Student: The target is a DUF2283 domain-containing protein from Pseudomonadota: MGFQLQVASDVQRDGLELEFLNDSGEIVAEVFRSDANNSLEVTLFDDGLPFVEVERLFRIARTELGVFEDGTALPAPPA

The starting binder is a nanobody, numbered sequentially along its chain: QVQLQESGGGLVQPGGSLRLSCAASGTTGNILKMGWYRQAPGKERELVASIFYIGTAEYAESVEGRFTISRDNVKNTLYLQMNSLKPEDTAMYYCRDDINESWGQGTQVTVSS

The two are predicted to dock like this:
Amino acid sequence: MGFQLQVASDVQRDGLELEFLNDSGEIVAEVFRSDANNSLEVTLFDDGLPFVEVERLFRIARTELGVFEDGTALPAPPA
Amino acid sequence: QVQLQESGGGLVQPGGSLRLSCAASGTTGNILKMGWYRQAPGKERELVASIFYIGTAEYAESVEGRFTISRDNVKNTLYLQMNSLKPEDTAMYYCRDDINESWGQGTQVTVSS
Repeated sequence: MGFQLQVASDVQRDGLELEFLNDSGEIVAEVFRSDANNSLEVTLFDDGLPFVEVERLFRIARTELGVFEDGTALPAPPA
Repeated sequence: QVQLQESGGGLVQPGGSLRLSCAASGTTGNILKMGWYRQAPGKERELVASIFYIGTAEYAESVEGRFTISRDNVKNTLYLQMNSLKPEDTAMYYCRDDINESWGQGTQVTVSS
């Protein structure tokens, strides 16, 4: 078991925002997929986050969001 | 913690249809990836269909063309429309949050004449 991930309910930008919640339900990090910039942007809100949880966050973001940050063009957005 | 509650199972004749629902609660956001799984007696639990937050769906070969997975992100609810049901579709059907690895309790689908 670990910290939980969810998609932000108030998505008002051209992108996808994953929120990372600790055991208390507080948002401690986020990953924003920026389709305009072909990038993943990470924000950490707390110090001292457990390494294994941060590692899991990055692994899920890499595998599930499909963004390559090497100049490869994004595929067309899903319908 | 996300709580998942399935409904809509039942007894139906071959060729019939059922629509399963899975309500997600206990969260302030949406689930990135959800799936329907099934387990027949004596068999391992298997993926039936999965759907990404923005609607991209995948299906097991055995159900493609007959089942349709969908989701309502406002209601935080997952659906499985099952058409042209066959006896081999008989199983307990489970909803899963594929990212956080949470399961519902399951709903029974029985297809028999």

What does the site look like?

Tutor: The target offers strand residues Q4 to V7, L16 and L18, beside helical I60 and E64. The binder's CDR1 hydrogen-bonds to Q6 and V7, with CDR2 and CDR3 touching nearby side chains. All structures and binding changes here are predictions, not measurements.

Student: The first candidate is I54->E/D98->E. Binder I54, in CDR2, grazes target P78, while D98, in CDR3, has no lasting contact. Would it outcompete the starting design?

Tutor: Yes, it is predicted to. E54 lies against target L16 and forms a salt bridge with target R33, while E98 still makes no lasting contact. The new charge pair is the likely reason, though the edits aren't tested apart. Both carry forward in the incumbent, our best design so far.

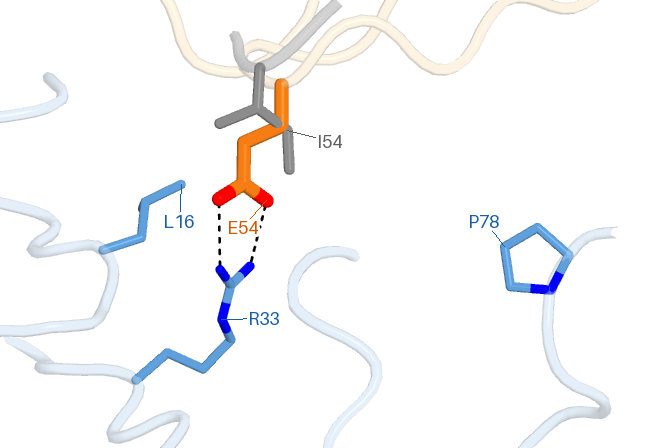
I54->E is shown with target L16, R33 and P78, with the old side chain gray, the new one orange and target residues blue. Dashes in these pictures mark polar contacts in a single prediction; the discussion ignores those that don't recur across predictions.

Student: Binder L32, in CDR1, nestles among target V7, L16, L18, E64 and L65. Your verdict on L32->Q: tighter, looser or the same?

Tutor: Much looser, by prediction, with no reliable placement on the target. Those neighbors are mostly hydrophobic, and burying a polar amide there probably costs hydrogen bonds to water with little in return.

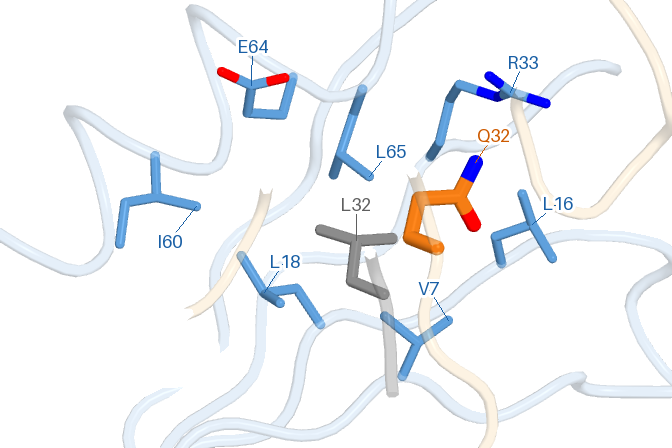
L32->Q is shown with target V7, L16, L18, I60, E64 and L65.

Student: Binder F52, in CDR2, touches target E64, and I99, in CDR3, touches L5, I60 and E64. Should I expect F52->Y/I99->Q to leave binding intact?

Tutor: Expect a large change for the worse. Both new residues hydrogen-bond to E64, and Q99 still meets L5 and I60, but binder K33 loses its salt bridge to E64. The new bonds may be a poor trade for that, or glutamine may suit those nonpolar neighbors badly.

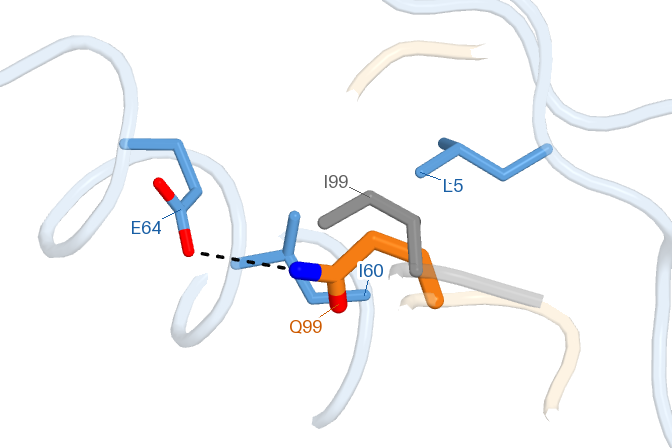
I99->Q is shown with target L5, I60 and E64.

Student: Real talk, is G29->D/L32->P bad news? Binder G29, in CDR1, makes a backbone hydrogen bond with target Q6, and L32 fills the hydrophobic patch.

Tutor: Yes, predicted binding suffers badly, and the complex becomes uncertain. Proline lacks leucine's reach and constrains the backbone, while aspartate adds charge beside the target strand. Either could be responsible.

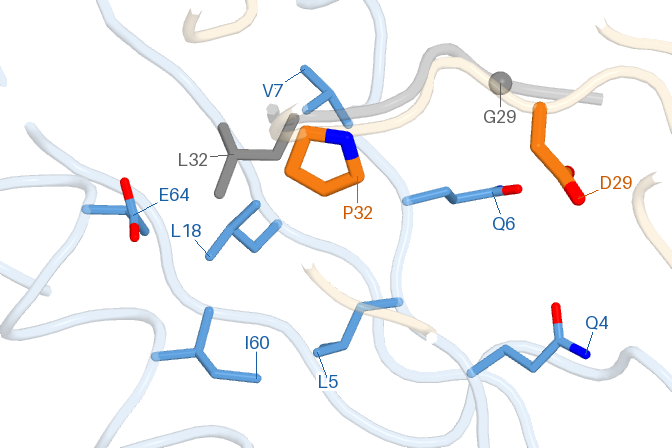
G29->D/L32->P is shown with target Q6, V7, L18, I60 and E64.

Student: Binder N30, in CDR1, pairs backbone to backbone with target V7. N100, in CDR3, touches Q4 and hydrogen-bonds to L5's backbone. Would N30->G/N100->P outcompete the incumbent?

Tutor: No, it would plausibly lose by a wide margin, as no dependable binding mode emerges. Glycine may loosen CDR1, and proline cannot donate a hydrogen bond, so both holds on the strand could suffer.

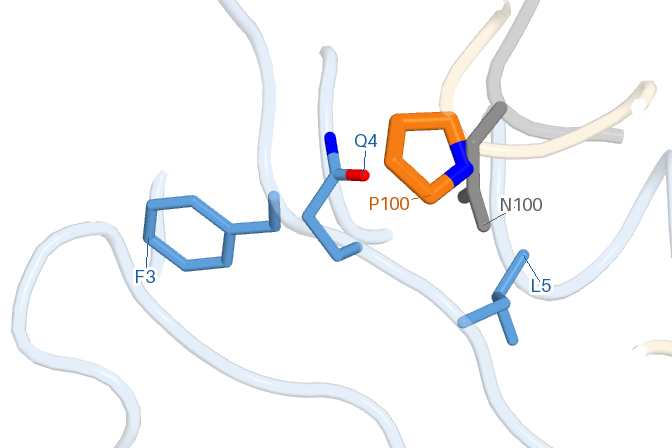
N100->P, laid onto the earlier design's pose, is shown with target F3, Q4 and L5.

Student: What's the verdict on N30->S/L32->K, changing the binder residue paired with target V7 and the leucine in the patch?

Tutor: Far looser in the prediction, without a trustworthy pose. Serine could in principle keep a backbone pairing, so I suspect lysine's charge among the target's leucines, but this pair doesn't isolate it.

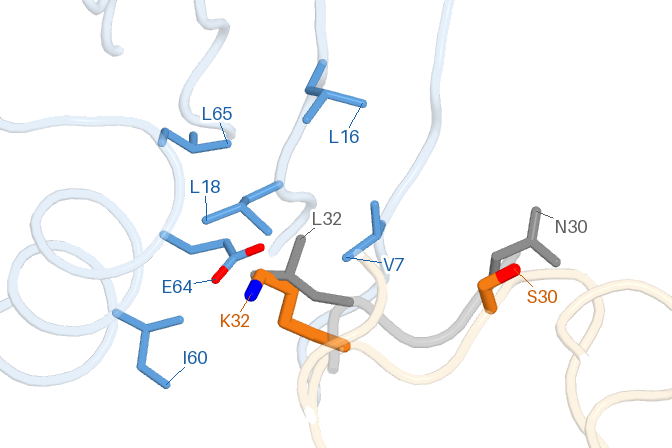
N30->S/L32->K is shown with target V7, L16, L18, I60, E64 and L65.

Student: Should I expect L32->E, replacing that same leucine between target V7, L16, L18, E64 and L65, to change binding?

Tutor: Yes, the forecast is much worse, with no settled arrangement. A carboxylate is costly to bury, and target E64 would probably repel it. As with glutamine, the likely trouble is a polar group in a greasy spot.

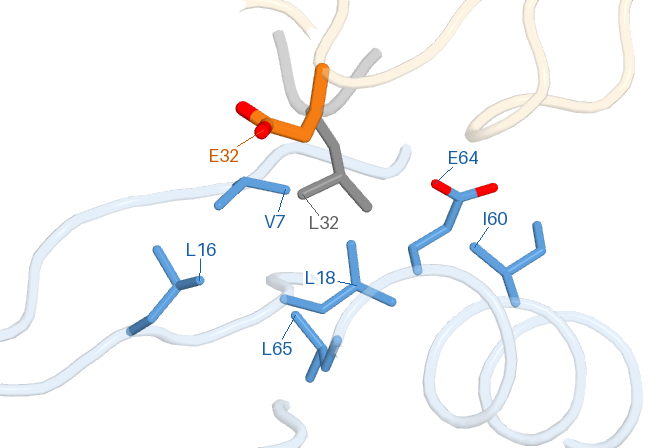
L32->E is shown with target V7, L16, L18, I60, E64 and L65.

Student: Binder G29 bonds to target Q6, and Y53, in CDR2, rests against V7 and L16. Is G29->R/Y53->N bad news?

Tutor: Yes, predicted binding falls steeply, and the binder can't be placed with confidence. Arginine may crowd the strand, while asparagine gives up the ring covering those hydrophobic residues. Their shares can't be separated.

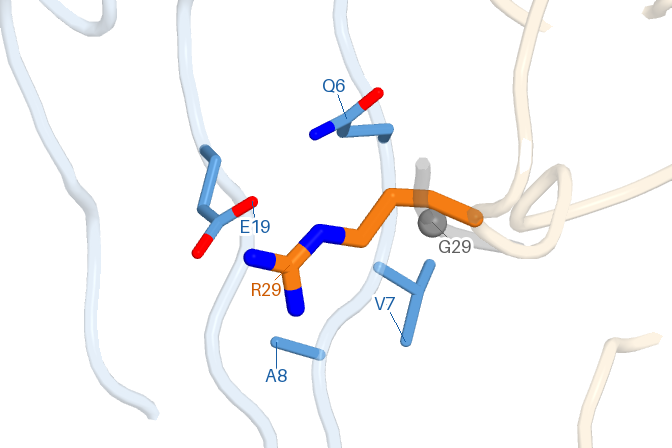
G29->R is shown with target Q6, V7, A8 and E19.

Student: Would G29->A, adding a methyl to the binder glycine that bonds to target Q6, outcompete the incumbent?

Tutor: Plausibly not; they look evenly matched. A29 only brushes Q6, and binder T27 and T28 lose their hydrogen bonds to it. However, T28 settles against Q4 and Q6, and binder N30 adds a bond to V7's backbone, which may compensate. The incumbent keeps glycine.

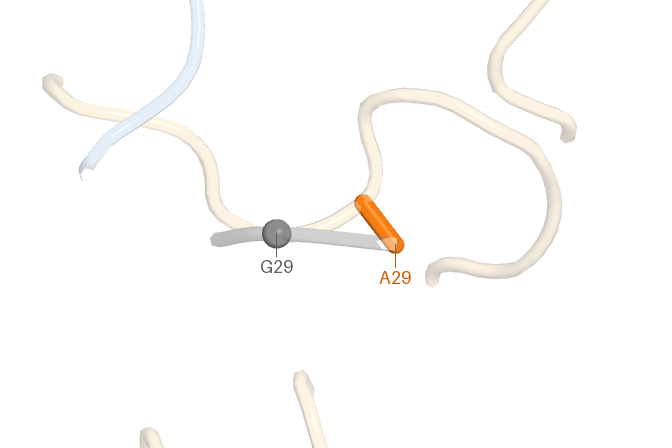
G29->A is shown with the old binder laid onto the new pose, and no target residue is near enough to draw.

Student: Binder N100 touches target Q4 and bonds to L5's backbone. Is N100->D predicted tighter, looser or the same?

Tutor: Far looser. D100 keeps no stable contact with the target. Aspartate has nearly asparagine's shape but lacks its amide hydrogens, which suggests that this position needs to donate a hydrogen bond to the target's backbone.

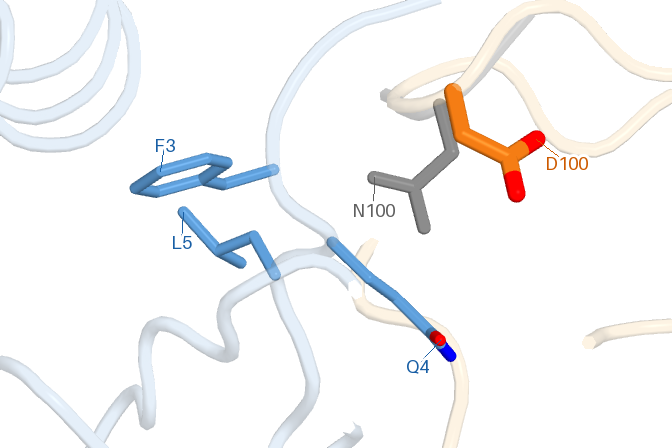
N100->D is shown with target F3, Q4 and L5.

Student: Binder F52 leans on target E64. Should I expect F52->S to leave binding intact?

Tutor: Yes, roughly intact, by prediction. S52 makes no persistent contact, and binder L32 slips off target L16, yet the ring seems dispensable in this design. The incumbent keeps phenylalanine.

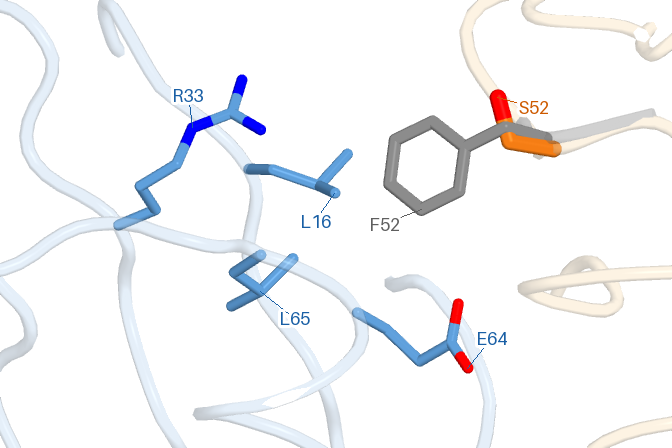
F52->S is shown with target L16, R33, E64 and L65.

Student: Is L32->E/E54->Y bad news? Binder L32 occupies the patch, and E54 touches target L16 and pairs with target R33.

Tutor: Yes, predicted binding drops sharply, with no credible pose. Tyrosine cannot form that salt bridge, but L32->E already does this badly alone, so we learn little about position 54.

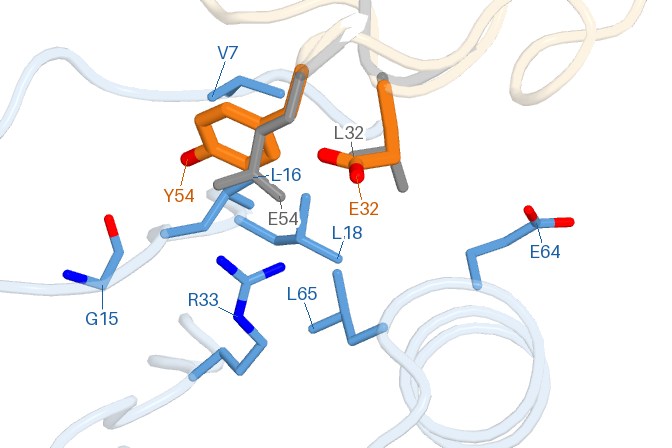
L32->E/E54->Y, laid onto the earlier design's pose, is shown with target V7, L16, L18, R33, E64 and L65.

Student: Would N100->F outcompete the incumbent, whose asparagine sits against target Q4 and bonds to L5?

Tutor: No, it is expected to lose heavily, and its placement is unresolved. The ring is bulky and has no hydrogen-bond donor. Together with aspartate, that points to the amide as what matters.

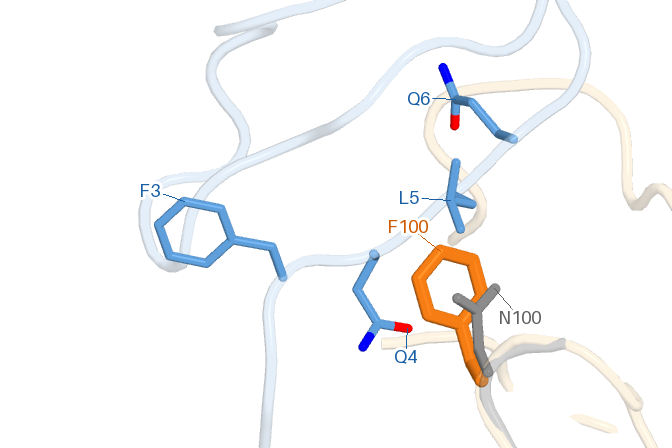
N100->F, laid onto the earlier design's pose, is shown with target F3, Q4, L5 and Q6.

Student: Binder K33, in CDR1, forms a salt bridge with target E64. Your verdict on K33->R?

Tutor: Tighter, in the prediction. Binder R33 keeps the bridge and also lies against E64, probably because its broad guanidinium group engages more of the glutamate. Binder F52 gains contact with target L16, though E54 now sits near the like-charged target E69. This becomes the incumbent.

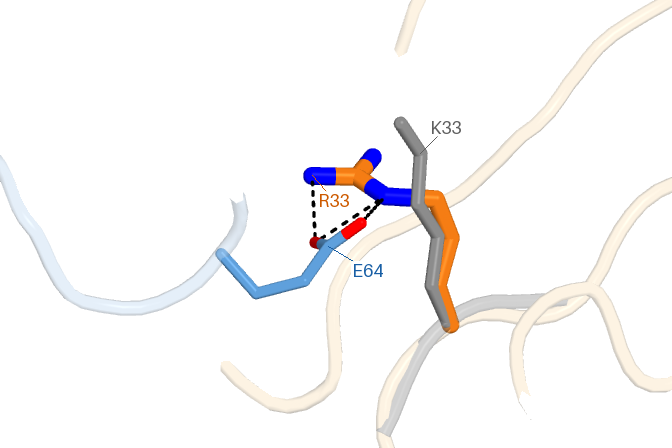
K33->R is shown with target E64.

Student: Should I expect G29->Q/Y53->I to change binding? Binder G29 still bonds to target Q6, and Y53 covers V7 and L16.

Tutor: Expect it to become much worse. Q29 touches Q6 and bonds to target S9's backbone, and I53 still meets V7 and L16. But binder T28 loses its bond to Q6, and L32 and F52 both leave target L16. Either edit might shift the loops out of their fit.

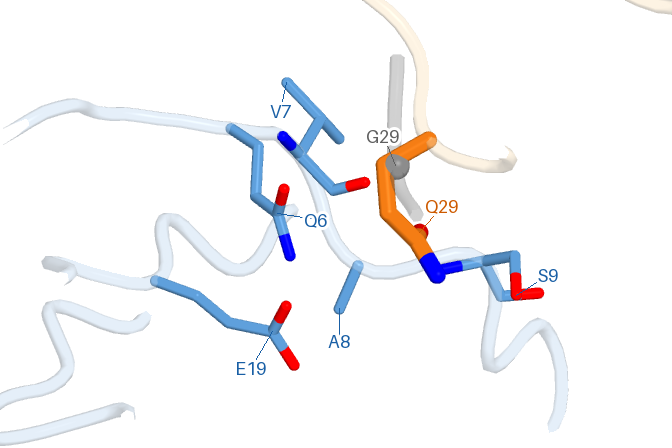
G29->Q is shown with target Q6, V7, A8, S9 and E19.

Student: Binder L32 now contacts target V7, L16, L18 and E64, while F52 contacts L16, E64 and L65. Is L32->M/F52->L bad news?

Tutor: Yes, modelled binding suffers greatly. M32 reaches L65 but loses L18, and L52 hardly meets E64. Since serine is tolerated at 52 in the previous incumbent, I suspect methionine's fit, although the ring may matter more now. Staying hydrophobic evidently isn't enough.

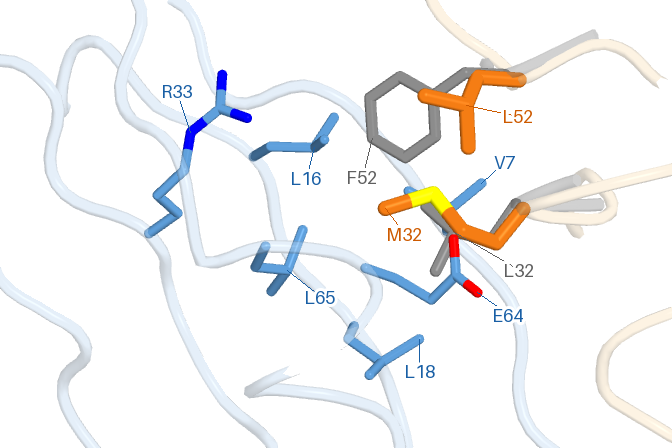
L32->M/F52->L is shown with target V7, L16, L18, R33, E64 and L65.

Student: With arginine now beside it, would L32->E outcompete the incumbent, whose leucine meets target V7, L16, L18 and E64?

Tutor: No, it is predicted to fall far behind, again without a convincing pose. The neighboring arginine apparently cannot offset the cost of burying an acid.

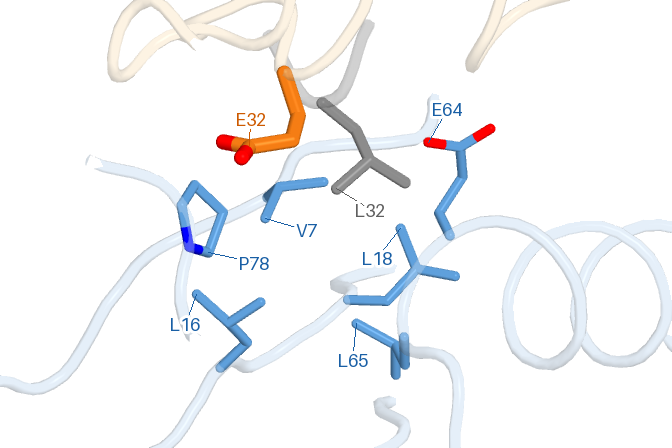
L32->E is shown with target V7, L16, L18, E64, L65 and P78.

Student: What's the verdict on G29->Q/N100->M, replacing the binder residues that bond to target Q6 and L5?

Tutor: Much looser, by prediction, with the pose in doubt. Methionine lacks the amide donor, and glutamine may crowd CDR1, but neither is tested alone.

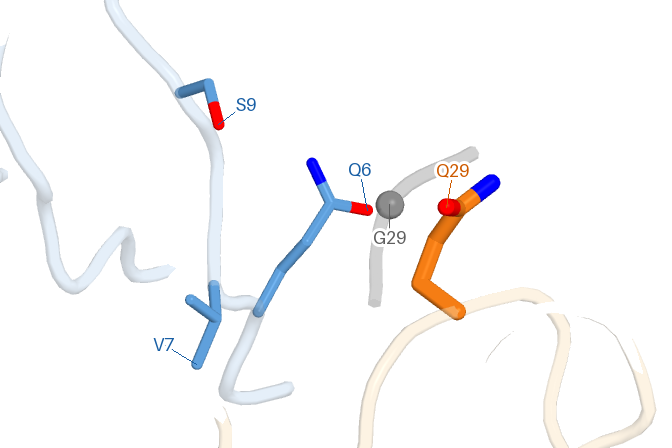
G29->Q is shown with target Q6, V7 and S9.

Student: Which design comes out best?

Tutor: The one carrying K33->R/I54->E/D98->E, which is predicted to bind far better than the start, with a confidently modelled interface: QVQLQESGGGLVQPGGSLRLSCAASGTTGNILRMGWYRQAPGKERELVASIFYEGTAEYAESVEGRFTISRDNVKNTLYLQMNSLKPEDTAMYYCRDEINESWGQGTQVTVSS

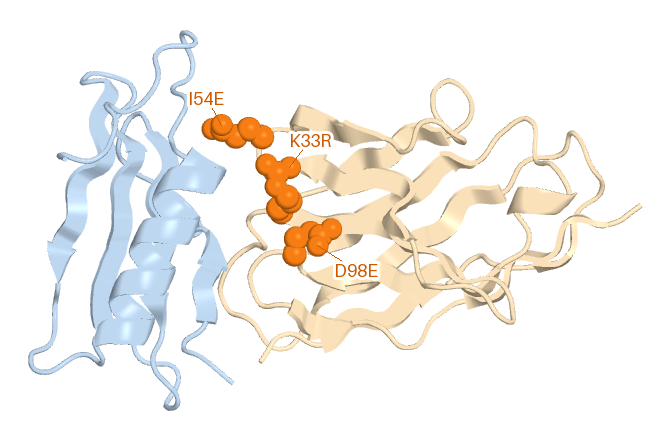
The whole final complex is shown with the target pale blue, the binder pale orange and side chains differing from the start as orange spheres.

Student: So what does this target want from a binder?

Tutor: The predictions favor leucine at binder position 32, against target V7, L16 and L18, and asparagine at 100, bonding to L5's backbone. They favor CDR1 running along Q6 and V7 with a small residue at 29, either glycine or alanine. Around that core, they favor arginine at binder 33 for target E64 and, less certainly, glutamate at 54 for target R33.

Binder Y53 and I99 cover nonpolar surface and look worth keeping, though they change only in paired edits. Position 52 can tolerate serine, at least alongside binder K33, and 98 shows no lasting contact. The predictions argue against polar or charged residues at 32, against losing the amide at 100 and, more tentatively, against larger side chains at 29.